The target is a YhbY family RNA-binding protein from Planctomycetota.

Target sequence: MLDGKTARALRARANRLDAALTVGDGEPSESVLRHVSAVLDAQELVKVRVSTDDRDACHRVAAQLAENLGCELVQVVGRVAVLYRGATGGSAQPSAAS

Starting minibinder sequence: MSREGRIELARRVYRSTLEDLAKLRSEEERRELLRLALQALRAILGAEVLDEAMANGAVNPGDEESFRRTEREMLEIMGVEPDDQ

In silico complex, binder last:
Amino acid sequence: MLDGKTARALRARANRLDAALTVGDGEPSESVLRHVSAVLDAQELVKVRVSTDDRDACHRVAAQLAENLGCELVQVVGRVAVLYRGATGGSAQPSAAS
Amino acid sequence: MSREGRIELARRVYRSTLEDLAKLRSEEERRELLRLALQALRAILGAEVLDEAMANGAVNPGDEESFRRTEREMLEIMGVEPDDQ
């Protein structure tokens, strides 16, 4: 779960990005998951457009991506899901060990 | 991620895409898979790299040889020697 300051910083960064991937509105296939995961490995913060006219379908696909990939769903704006999966010691927040 | 790490990741995406492409029957599904793979490669390696490679070798949906050429072009643009047999 992202804290409020981290989520706000990620939203600001995402605002400057274009959608990297476009996916359909069905349950993500293994190919879709594999490709989104690879882009998350490369970029950590990724915009994924869901090709649908249905906002409920967009939110469903976004949640499914986050669950299956073990990433954070930062926000959904229109039909775009903003996903984040940082490497250990990544950009979102330093260790919270204390 | 290191440059070498990005290249390896791109090669995995490319290879798995070819395997999946061979299994699909629907031309629509094959076209969508290829489109998604190219988006992923563009994100991993950089837009300039993929856009230049695409200008040199058009990719046809369902055409494995065309897609294989795209990998070769991307590696050349990055200054990586392709696998020579």

All structures and binding outcomes here are computed predictions, and none has been measured at the bench.

In trial 1, if we introduce p.Met1Phe, p.Thr17Ser and p.Gln39Phe into the binder, we see looser predicted binding. Gln39, on the binder's second helix, lies against target Leu21 and Thr22 and hydrogen-bonds to the backbone and side chain of that threonine. Phenylalanine spreads over target Ala19, Ala20, Leu21, Val39 and Val46, but its ring cannot make those bonds. Binder Ser17 preserves the hydrogen bond to target His35, while Phe1 only grazes target Asp41, where the methionine rested.

Elsewhere, binder Arg42 gains a salt bridge to target Asp18, but binder Ala43 loses its backbone hydrogen bond to target Gln43, and binder Ile44 leaves target Ala38. Giving up the polar contacts at position 39 is a plausible cost, though the three changes cannot be separated. The starting design remains the template, the best design so far and the one we build on.

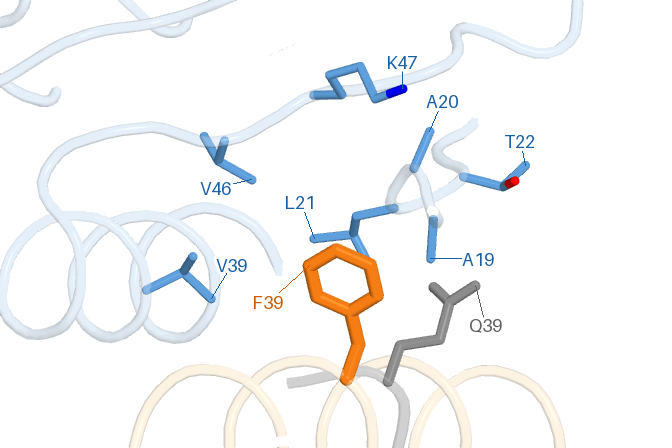
The p.Gln39Phe change near target Ala19, Ala20, Leu21, Thr22, Val39 and Val46, with the old side chain gray, the new one orange and target residues blue. In every panel, a dashed line is a polar contact in that particular model; a bond that most other predictions lack is treated as absent in the text.

In trial 2, the p.Arg12Glu variant is predicted to be a stronger binder than the template. Position 12 is on the binder's first helix, and neither arginine nor glutamate makes a lasting contact with the target. Reversing the charge might suit the arginine-rich target at a distance, or ease repulsion within the helix, but the contacts themselves offer no explanation. Glu12 is carried forward.

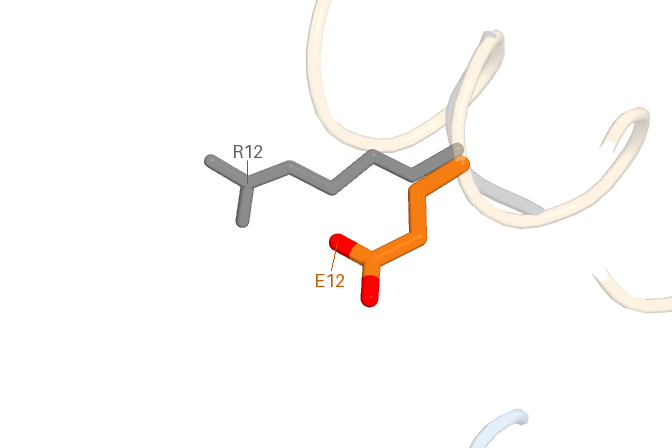
The p.Arg12Glu change, with no target residue near enough to draw.

As long as p.Gln39Ala is included, as in trial 3, the binder is expected to underperform the template. Alanine still touches target Leu21, but a methyl group cannot replace glutamine's hydrogen bond to the backbone of target Thr22. Since this change comes alone, it suggests that this strand of the target needs a polar partner long enough to reach its backbone. That would also fit the phenylalanine result, and Gln39 stays.

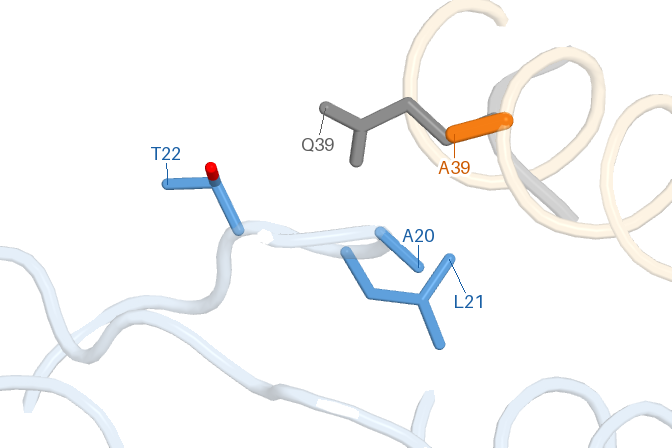
The p.Gln39Ala change beside target Ala20, Leu21 and Thr22.

In terms of predicted binding, p.Arg25Glu in trial 4 leaves the binder on par with the template. The residue sits in the loop after the first helix and has no stable target contact in either form. Binder Arg6 loses its hydrogen bond to the backbone of target Ala42, at no apparent cost. Swapping arginine for glutamate is evidently no general recipe, and the template is unchanged.

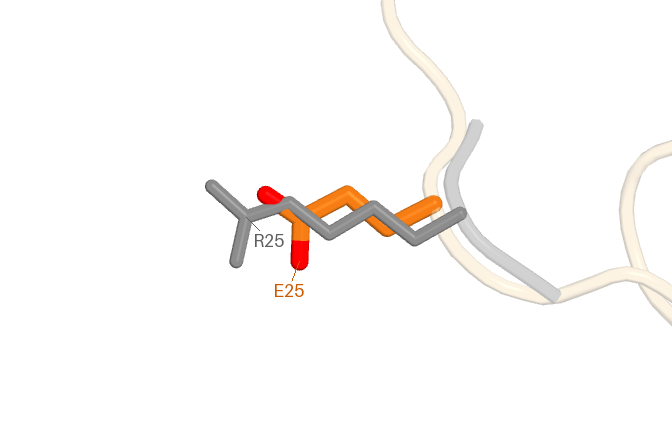
The p.Arg25Glu change, with the target too distant to appear.

If we introduce p.Ala53Ser in trial 5, the modelled binding loosens. Neither residue engages the target from this site on the third helix, and the difference at the interface is that binder Leu9 no longer rests on target Ala42. Serine is more polar and less favorable in a helix than alanine, so it may unsettle the binder's fold, though that is an inference. Ala53 is kept.

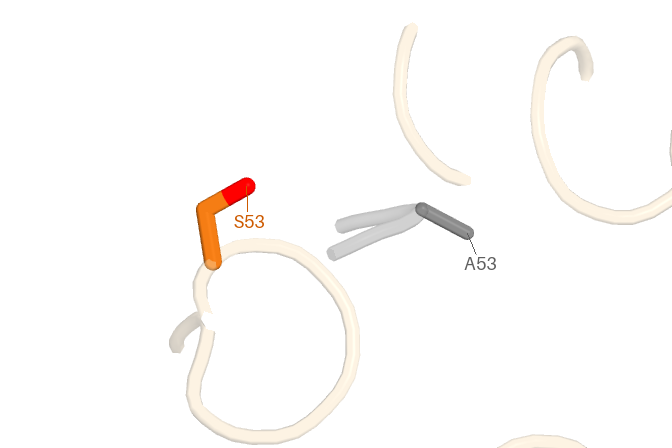
The p.Ala53Ser change, with the old binder laid onto the new pose and no target residue close enough to show.

The p.Arg6Ile variant of trial 6 is essentially no different from the template in computed binding. Arg6, early in the first helix, donates a hydrogen bond to the backbone of target Ala42, whereas the shorter, nonpolar isoleucine merely brushes that residue. As in trial 4, this bond looks dispensable. With nothing gained, the template retains Arg6.

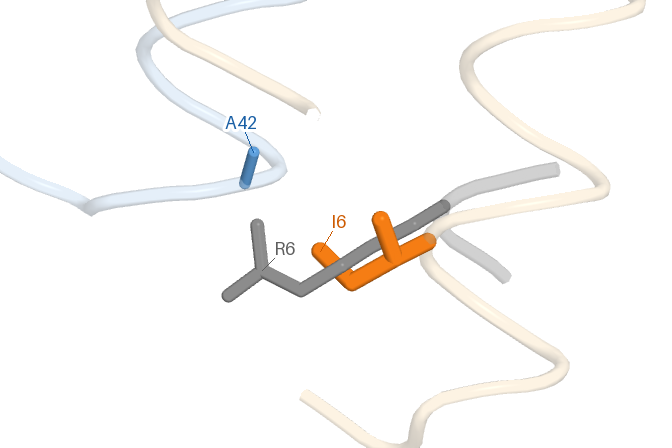
The p.Arg6Ile change next to target Ala42.

With p.Asp20Asn included in trial 7, the binder is predicted to fall far short of the template. Asp20, on the first helix, forms a salt bridge with Arg34 on a target helix. Asparagine has nearly the same shape without the charge, and the variant cannot be placed reliably on the target, so there are no new contacts to read. Losing the charge pair probably contributes, although it may not explain so large a drop. Asp20 stays.

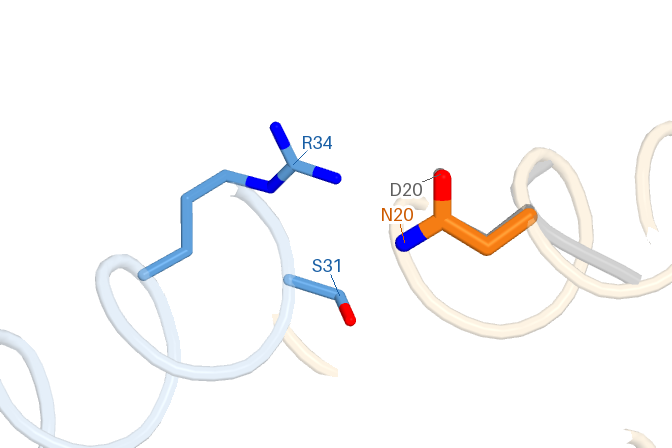
The p.Asp20Asn change near target Ser31 and Arg34, with the variant laid onto the template's pose.

For binding the target, trial 8's combination of p.Asp20Gln, p.Glu32Lys and p.Ala37Phe is predicted to make the binder inferior to the template. Gln20 leans on target Ser31, and the salt bridge to target Arg34 is gone. On the second helix, Lys32 loses the glutamate's faint contact with target Thr22, and Phe37 skims target His35 just as alanine did. New hydrogen bonds, from binder Ser16 to target Arg34 and from binder Gln39 to the backbone of target Ala20, do not make up the difference. The missing carboxylate at position 20 is again a suspect, though it is not isolated here. None of these changes is kept.

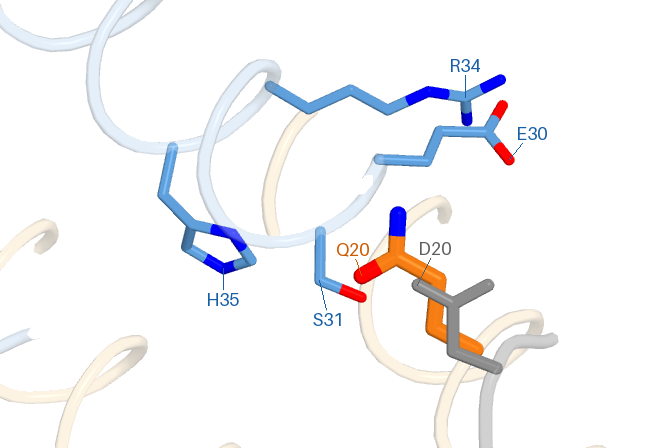
The p.Asp20Gln change among target Glu30, Ser31, Arg34 and His35.

When we introduce p.Glu71Tyr in trial 9, we see tighter predicted binding. This position is on the fourth helix, and neither glutamate nor tyrosine holds a contact with the target, so the interface does not account for the gain. The aromatic ring could conceivably improve the binder's internal packing. Tyr71 joins Glu12 in the template.

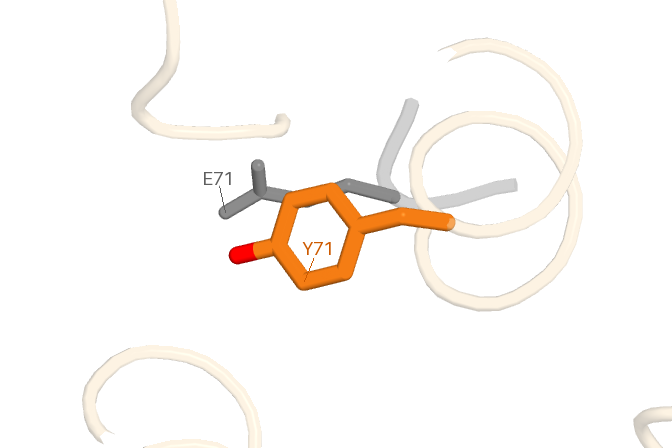
The p.Glu71Tyr change, with no target residue within drawing range.

In trial 10, the p.Glu76Arg variant is computed to bind about as well as the template. This is another fourth-helix position with no persistent target contact before or after, which may be why it tolerates a full reversal of charge. The change is not carried forward.

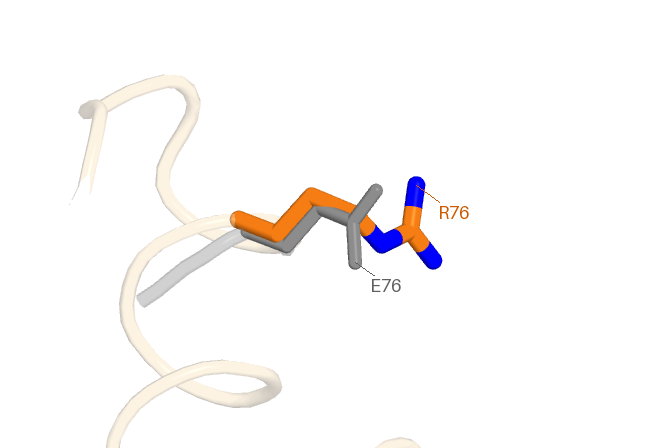
The p.Glu76Arg change, too far from the target for any of its residues to be shown.

As long as p.Asp20Phe, p.Arg35Ile and p.Ala43Lys are included together, as in trial 11, the binder is expected to underperform the template by a wide margin. In the template, Asp20 hydrogen-bonds to target Ser31 and pairs with target Arg34, while binder Arg35 bonds to the backbone of target Thr22. Binder Ala43 sits against target Val39, its backbone bonded to target Gln43.

The variant has no trustworthy bound position. Phenylalanine and isoleucine cannot supply the old side chains' polar bonds, and lysine puts a long, charged group where a methyl met a hydrophobic surface. Any of these could contribute, and the template stands.

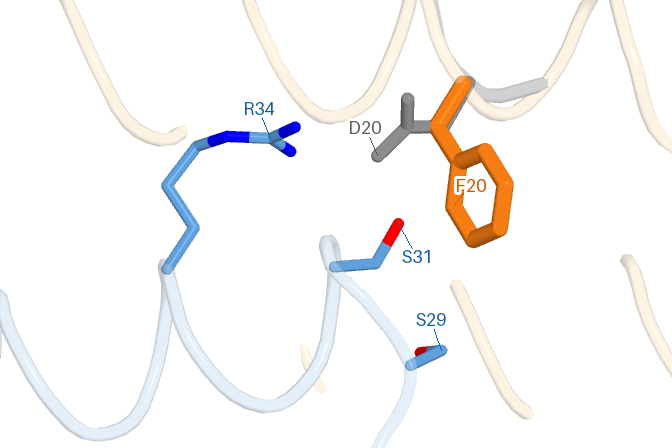
The p.Asp20Phe change near target Ser29, Ser31 and Arg34, with the variant superposed on the template's pose.

In terms of modelled binding, p.Gln39Ala, tried again in trial 12, makes the binder inferior to the updated template. Alanine once more keeps the contact with target Leu21 and forfeits the bond to the backbone of target Thr22. This time binder Arg35 also loses its bond to that backbone, and binder Ala43 its bond to target Gln43. Gln39 may therefore help seat its neighbors along the second helix, and it is retained.

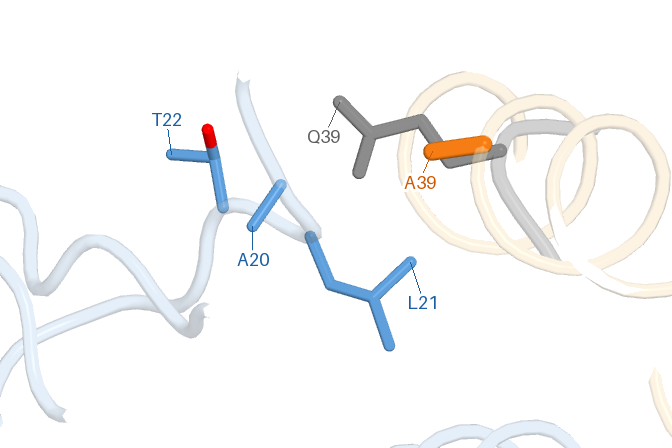
The p.Gln39Ala change facing target Ala20, Leu21 and Thr22.

If we introduce p.Asp20Glu, p.Arg35Ser and p.Ala40Phe in trial 13, predicted binding becomes far looser. No dependable complex emerges, so we can reason only from the old contacts. Glutamate keeps the charge that faces target Ser31 and Arg34, but carries it one methylene farther out. Serine is probably too short to reach the backbone of target Thr22 as arginine does. Binder Ala40 lies directly on target His35, where a phenyl ring might well crowd the helices apart. Glutamate cannot be judged alone in this company, and all three changes are dropped.

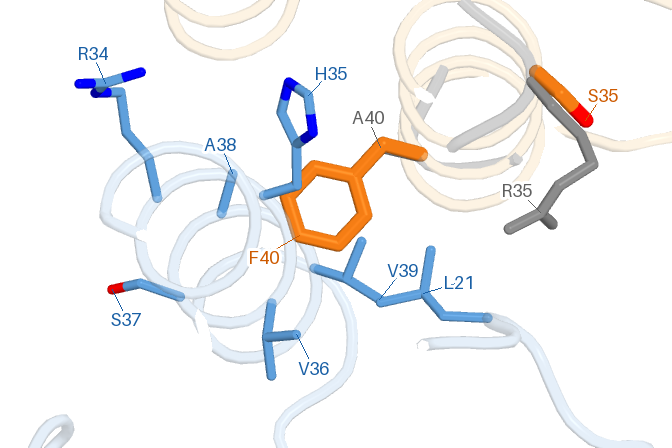
The p.Ala40Phe and p.Arg35Ser changes near target Leu21, Arg34, His35, Ala38 and Val39, with the variant laid onto the template's pose.

The trial 14 variant, carrying p.Val13Leu, p.Arg25Glu and p.Leu50Phe, is predicted to be a stronger binder than the template. On the first helix, Val13 touches only target His35, whereas the longer leucine also reaches target Arg34 and Ala38, covering more of the target helix. Binder Asp20 now nestles against target Ser31, and binder Gln39 adds a hydrogen bond to the side chain of target Thr22.

Position 25 in the loop and position 50 on the third helix make no sustained target contact, before or after. Leu13 is the likeliest contributor, especially as p.Arg25Glu alone was neutral earlier, but no variant isolates it, and Phe50 could act through the fold. All three changes enter the template.

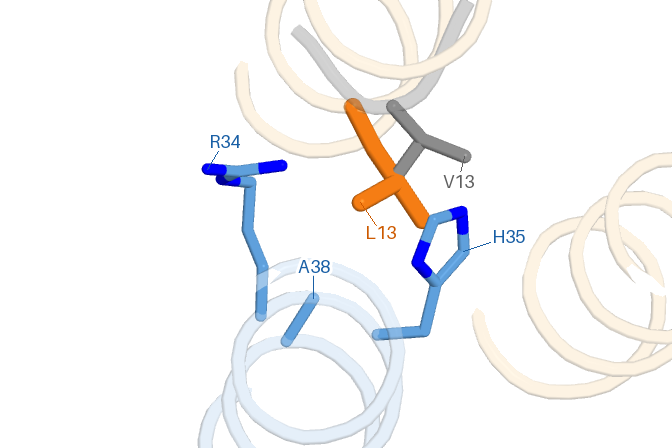
The p.Val13Leu change alongside target Arg34, His35 and Ala38.

With p.Asp20Gly included in trial 15, the binder is expected to trail the template. Glycine has no side chain, so the hydrogen bond and packing with target Ser31 vanish along with the salt bridge to target Arg34. Binder Leu13 also slips off target Arg34 and Ala38, and binder Ser16 off that same arginine. Added contact between binder Gln39 and target Thr22 does not compensate. The aspartate may hold the target arginine where the first helix can lie against it. The contacts do not tell us why asparagine, on an earlier template, suffers more than glycine. Asp20 stays.

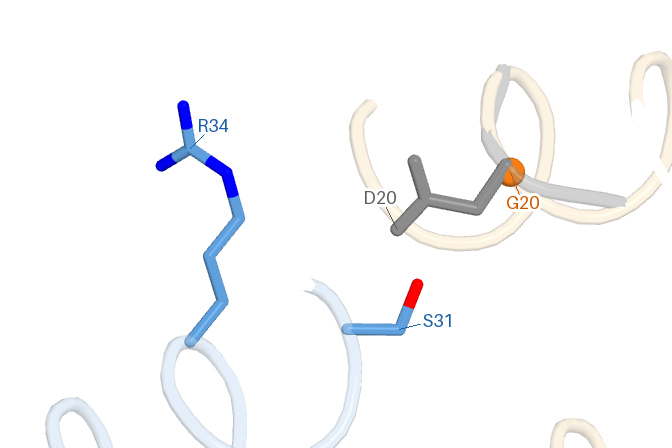
The p.Asp20Gly change opposite target Ser31 and Arg34.

As for binding the target, p.Leu33Tyr in trial 16 is predicted to leave the binder inferior to the template. Leu33, on the second helix, has only glancing contact with target Ser31 and His35. Tyrosine presses on both and hydrogen-bonds to the histidine, but binder Leu13 loses its hold on target Arg34 and Ala38. The bulkier ring seems to buy its own contacts at the expense of more useful packing nearby, and Leu33 is kept.

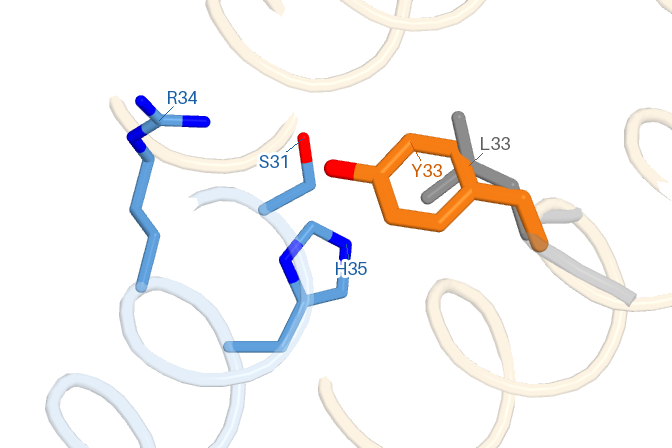
The p.Leu33Tyr change beside target Ser31, Arg34 and His35.

The best design overall comes from trial 14 and is predicted to bind far better than the start, with a confidently modelled interface. It carries p.Arg12Glu, p.Val13Leu, p.Arg25Glu, p.Leu50Phe and p.Glu71Tyr.

Final sequence: MSREGRIELARELYRSTLEDLAKLESEEERRELLRLALQALRAILGAEVFDEAMANGAVNPGDEESFRRTYREMLEIMGVEPDDQ

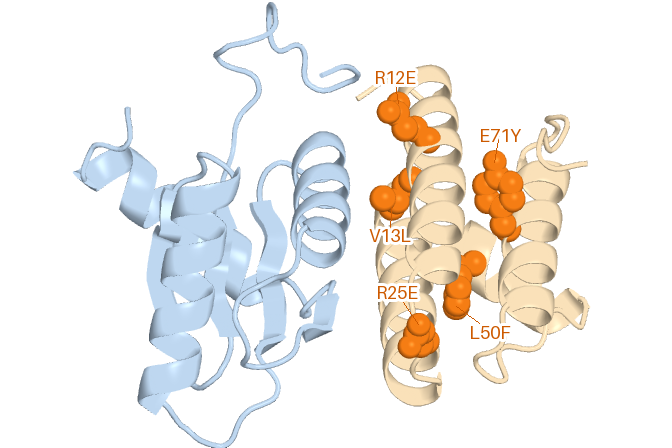
The whole final complex, with the target pale blue, the binder pale orange and the side chains that differ from the start as orange spheres.

The predictions favor a binder whose first two helices cover the target helix from Ser31 to Gln43 and the neighboring strand at Leu21 and Thr22. The clearest preferences are aspartate at binder position 20, for target Ser31 and Arg34, and glutamine at 39, for target Thr22. The favored design also lays a medium-sized hydrophobic residue, Leu13, along the target helix. Binder Leu9, Leu36 and Ile44 and the small Ala40 and Ala43 provide further packing, while binder Thr17 and Arg35 hydrogen-bond to target His35 and Thr22, respectively, though none of these is tested alone.

The predictions argue against neutralizing or removing binder Asp20, making position 39 nonpolar, or placing tyrosine at 33 or serine at 53. Combined changes also suggest caution with bulk at 40 and 43 and with replacing Arg35. Positions 6, 25 and 76 tolerate the substitutions tried, while Glu12 and Tyr71 each improve predicted binding from outside the interface, for reasons the contacts do not reveal.